User: The target is an XRE family transcriptional regulator from Staphylococcus: MNGINDVKKTLQLLLESDITSYQIEKETRVSRAKIGRLRNGKNKIEDLTLDTAEKLYNYQKELEKDESKD

The starting nanobody, numbered sequentially, is: QVQLQESGGGLVQPGGSLRLSCAASGTLSSISLIGWYRQAPGKERELVASITRRGRANYAESVEGRFTISRDNVKNTLYLQMNSLKPEDTAMYYCRDIYGKSWGQGTQVTVSS

Advisor: All structures and binding outcomes here are computer predictions, not laboratory measurements.

User: What does T52→N/R54→K/R56→H do to the nanobody, together with I98→V?

Advisor: The model finds this variant more likely to bind, so it becomes the running best. Three swaps in CDR2 surround the target's E16: N52 keeps a hydrogen bond to it, K54 moves closer, and H56 replaces a salt bridge with a hydrogen bond. N52 also meets the target's L13 as the binder's N58 leaves it. V98 retains contact with the target's E64. No single swap can take the credit.

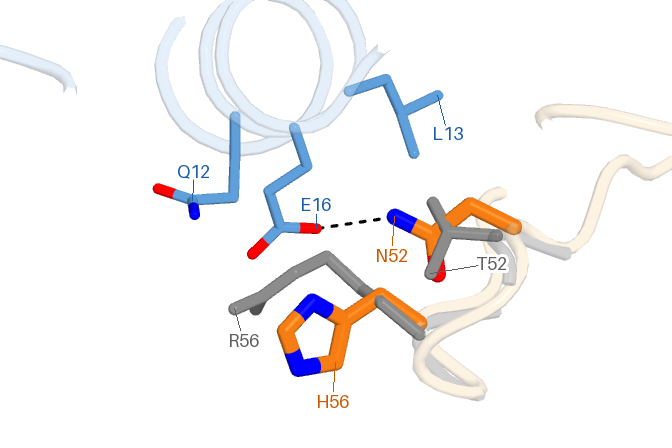
R56→H and T52→N near Q12, L13 and E16, with old side chains gray, new ones orange and target residues blue. Each close-up shows one of several predicted models, with close polar atoms joined by dashes; some don't hold up in repeat predictions, and the text doesn't count them.

User: And K54→N/V98→I on top of that?

Advisor: Predicted binding becomes more likely again, and both swaps carry forward. N54 hydrogen-bonds to the target's E16, which lysine only rested against, while the restored I98 still touches E64. The binder's N58 loses contact with K9. Three neutral side chains now hydrogen-bond around one glutamate, a plausible source of the gain, though I98 may contribute.

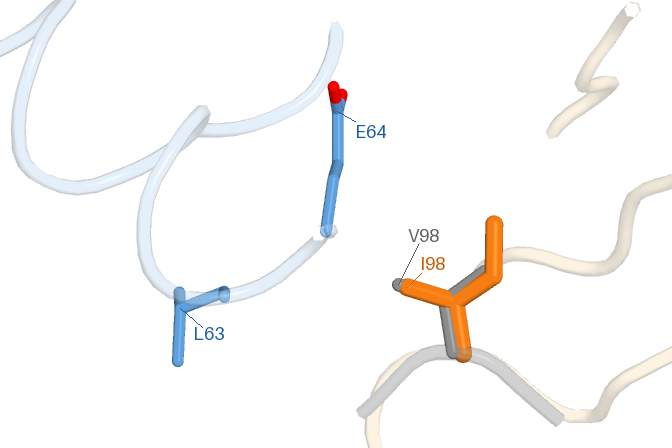
V98→I beside the target's L63 and E64.

User: What about S32→A/H56→R/N58→F/Y99→F?

Advisor: This variant is far less likely to bind by the model, which cannot place it reliably. S32 was peripheral, but the swaps remove the groups through which H56, N58 and Y99 hydrogen-bond to the target's E16, T10 and Q60. Any of those losses could matter.

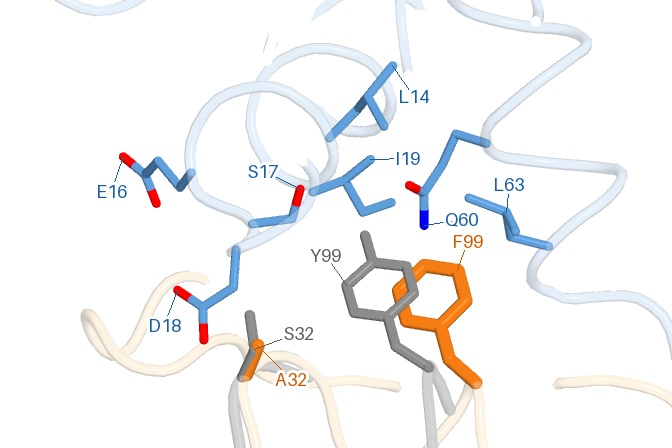
Y99→F and S32→A laid onto the earlier pose, near the target's S17, D18, I19, Q60 and L63.

User: Suppose the swaps are H56→R/N58→L.

Advisor: The predicted chance of binding drops sharply. R56 forms a salt bridge with the target's E16 but leaves Q12, and the binder's N54 loses its bond to E16. L58 lies against K9 and L13, giving up the hydrogen bond to T10. The new contacts apparently fail to replace that polar network.

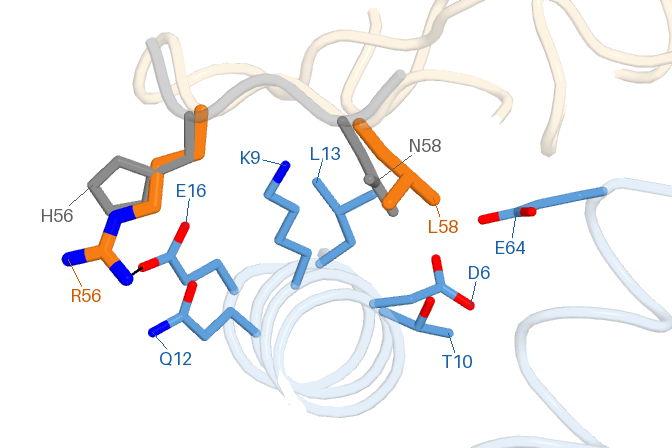
N58→L and H56→R near the target's K9, T10, Q12, L13 and E16.

User: How does R96→N fare?

Advisor: Binding is far less likely, says the model, and no dependable pose emerges. In CDR3, R96 hydrogen-bonds to the backbone of the target's E64 and K65, where a helix ends. Asparagine is probably too short to reach.

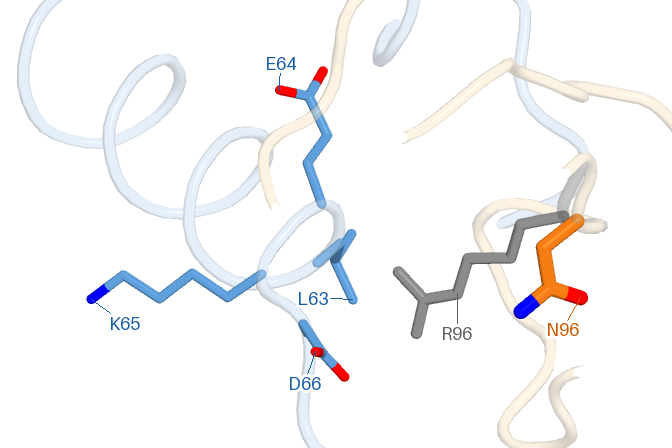
R96→N laid onto the earlier pose, by the target's L63, E64, K65 and D66.

User: And L33→F in CDR1?

Advisor: The model rates it much less likely to bind and settles on no clear arrangement. The binder's L33 makes a hydrophobic contact with the target's L13. Phenylalanine is also hydrophobic, so its larger, rigid ring is the likely problem.

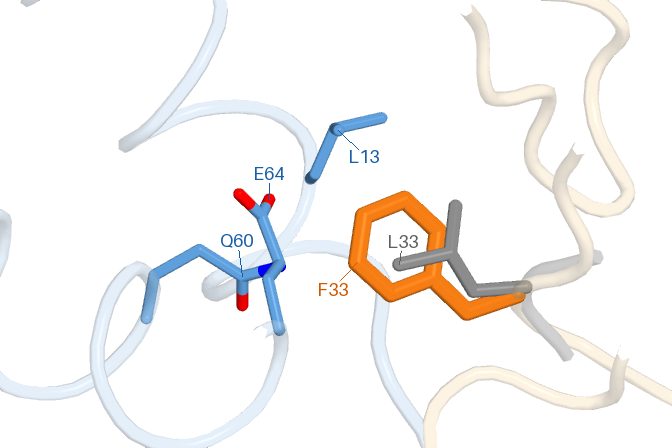
L33→F laid onto the earlier pose, near the target's L13, Q60 and E64.

User: What happens with H56→K?

Advisor: It is less likely to bind, by the model. K56 gains a salt bridge with the target's E16 and loses histidine's contact with Q12. Elsewhere, the binder's N58 reaches K9 and R96 bonds to the L63 backbone, without rescuing it. Histidine's fit across both residues seems worth more than a charge pair.

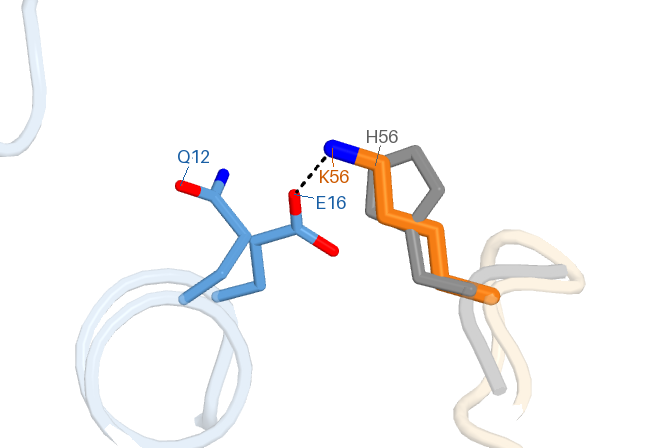
H56→K beside the target's Q12 and E16.

User: What if N52→T restores the starting residue?

Advisor: The model puts its chance of binding below the running best's. T52 still touches the target's L13 and hydrogen-bonds to E16, and the binder's H56 gains contact with E16. However, N54 loses its bond there, suggesting that asparagine at 52 helps arrange its neighbors.

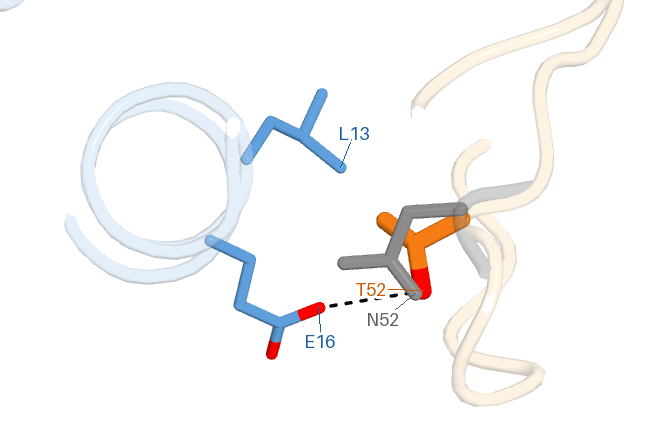
N52→T beside the target's L13 and E16.

User: How about R53→Y/K101→R?

Advisor: Predicted binding is much less likely, with no trustworthy placement. R53 and K101 form salt bridges with the target's D18 and E67. Tyrosine removes one positive charge and arginine reshapes the other, but their effects cannot be separated.

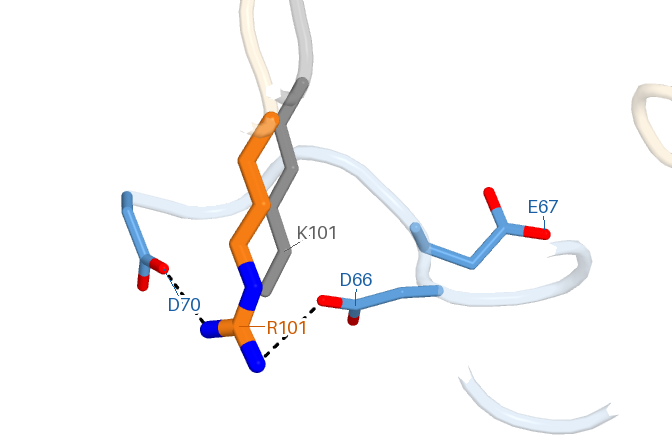
K101→R near the target's D66, E67 and D70.

User: What does H56→E give?

Advisor: A variant the model considers far less likely to bind. E56 gives up the Q12 contact and E16 hydrogen bond, and sets its negative charge near the target's E16, where repulsion is expected. The binder's I98 also leaves E64, although R96 gains a bond to the L63 backbone.

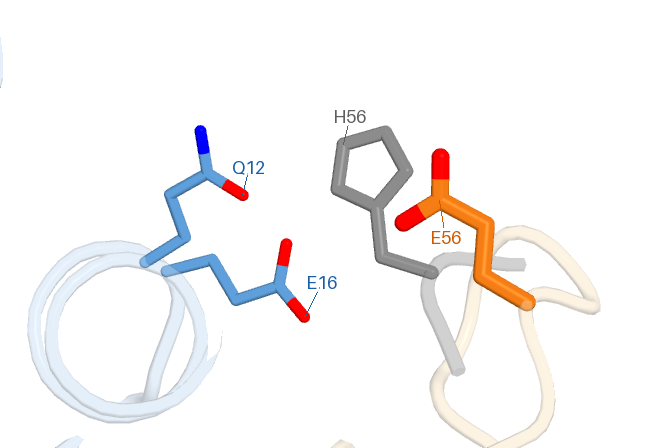
H56→E near the target's Q12 and E16.

User: And S50→P?

Advisor: By the model, this is more likely to bind, making it the running best. Serine only grazes the target's L13, whereas proline's nonpolar ring sits against it. The binder's N58 also gains a hydrogen bond to D6 and contact with K9. Proline probably covers the leucine better and may steady CDR2.

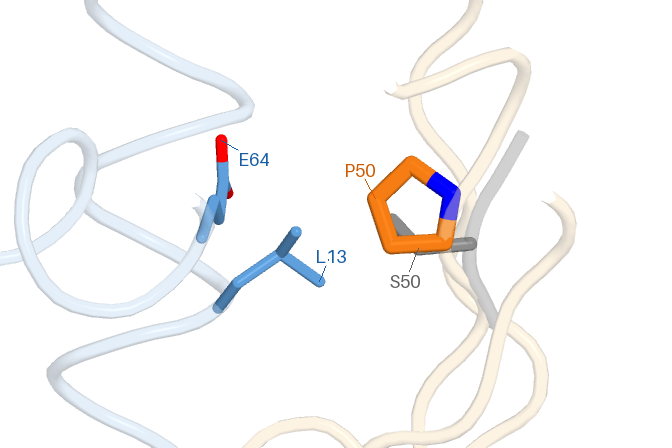
S50→P near the target's L13 and E64.

User: What comes of S32→H/N58→K/I98→R/K101→H?

Advisor: Its modelled likelihood of binding falls steeply, and its pose is uncertain. N58 had bonded to the target's D6 and T10, I98 touched E64, and K101 paired with E67. Lysine at 58 might repel the target's K9, and histidine at 101 is mostly uncharged, but neither explanation is isolated.

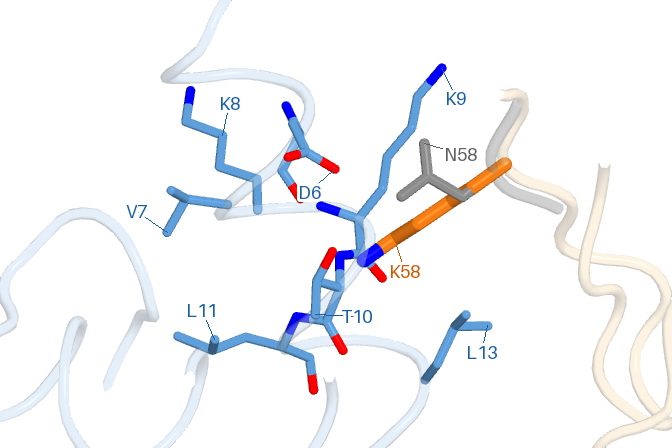
N58→K laid onto the earlier pose, near the target's D6, K9 and T10.

User: And P50→V/R53→K/N58→R/R96→W?

Advisor: The model judges binding far less likely. K53 preserves the salt bridge to the target's D18, and R58 adds bridges to D6 and E64, though it nears the positive K61. V50 largely withdraws from L13. W96 lies along E64, K65 and D66 without arginine's backbone bonds. These losses may outweigh the added charge pairs.

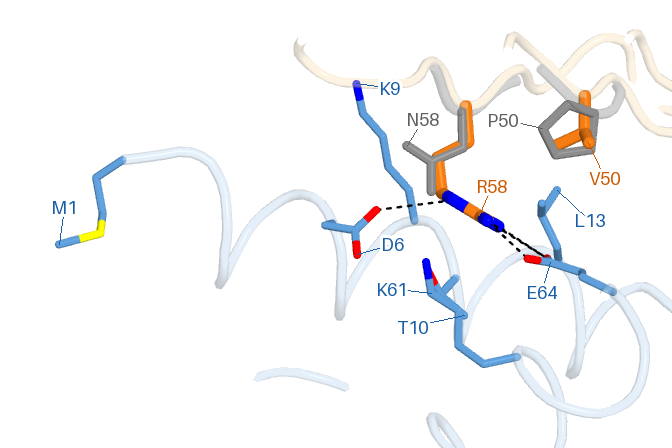
N58→R and P50→V near the target's D6, K9, T10, L13, K61 and E64.

User: How does N52→I/H56→K compare?

Advisor: It is much less likely to bind than the running best, the model predicts. I52 touches the target's L13, E16 and S17 but cannot hydrogen-bond through its side chain. K56 trades bonds to Q12 and E16 for a salt bridge to E16. The binder's L33 leaves L13, N58 exchanges its D6 bond for one to the K9 backbone, and R96 releases the E64 backbone, suggesting a wider shift.

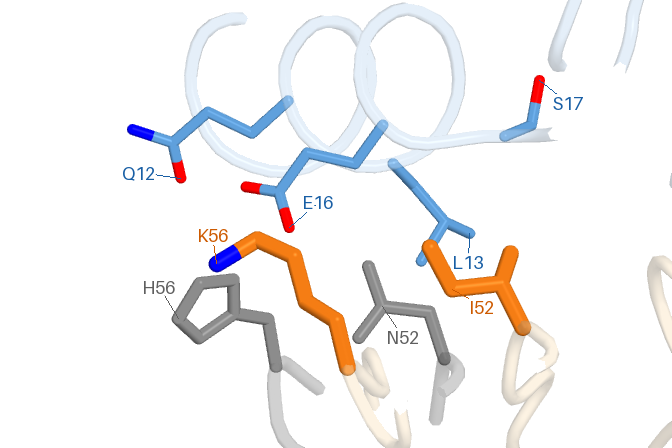
H56→K and N52→I near the target's Q12, L13, E16 and S17.

User: What about R96→K?

Advisor: Binding becomes less likely in the prediction. K96 forms a salt bridge with the target's D66, but approaches the like-charged K69 and loses the backbone bonds to E64 and K65. Arginine's branched tip, with several hydrogen-bond donors, seems to matter beyond its charge.

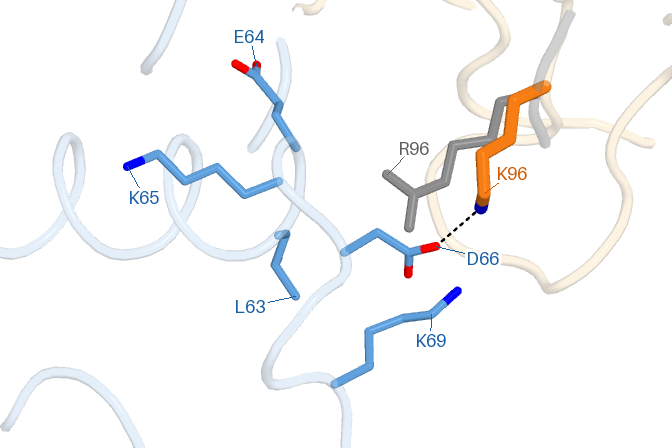
R96→K near the target's E64, K65, D66 and K69.

User: And R96→P/K101→R?

Advisor: The model makes this far less likely to bind and finds no convincing pose. Proline cannot donate R96's hydrogen bonds to the target backbone and may distort CDR3. Arginine's effect on the bridge from 101 to the target's E67 remains unknown.

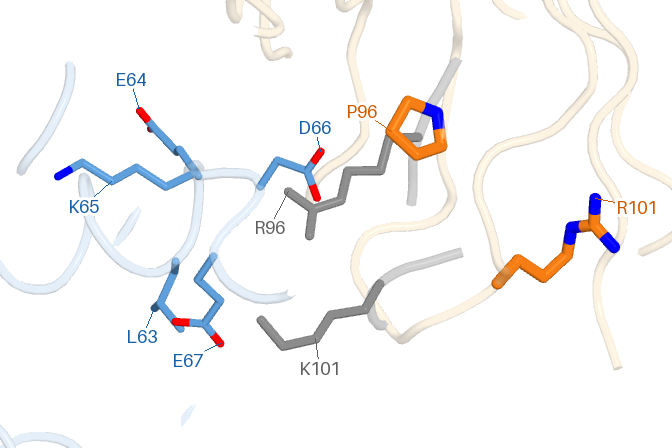
K101→R and R96→P laid onto the earlier pose, near the target's E64, K65, D66 and E67.

User: Which design comes out best, and what does the target want?

Advisor: The best carries S50→P/T52→N/R54→N/R56→H: QVQLQESGGGLVQPGGSLRLSCAASGTLSSISLIGWYRQAPGKERELVAPINRNGHANYAESVEGRFTISRDNVKNTLYLQMNSLKPEDTAMYYCRDIYGKSWGQGTQVTVSS

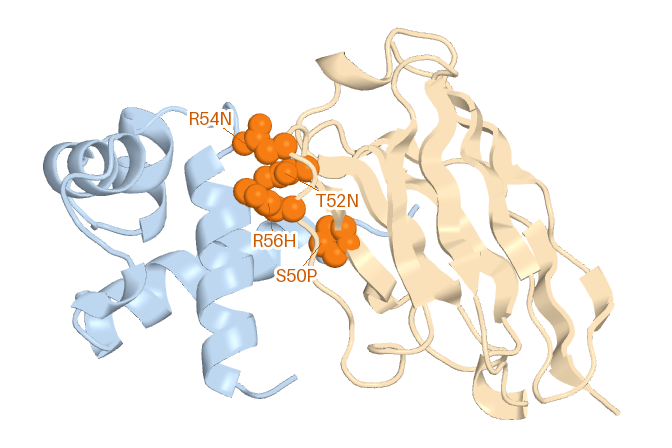
The final complex, with the target pale blue, the binder pale orange and side chains changed from the start as orange spheres.

The model finds it far more likely to bind than the start and is confident in its interface.

The predictions favor compact nonpolar side chains, L33 and P50, against the target's L13. Around E16 they favor neutral hydrogen-bonding residues, N52, N54 and H56, with histidine also engaging Q12. Position 96 wants arginine for the backbone of E64 and K65.

The best design also retains N58 against D6, K9 and T10, Y99 against I19, Q60 and L63, and I98 against E64, plus salt bridges from R53 to D18 and K101 to E67. These positions change only alongside others, so their individual importance is less certain. Framework residues Y37, R45, L47 and W103 meet the target's E64 and D66 and are never varied.

The predictions argue against an aromatic ring at 33, either charge at 56, and replacing R96. On this acidic surface, an extra salt bridge appears to be a poor trade for well-placed hydrogen bonds.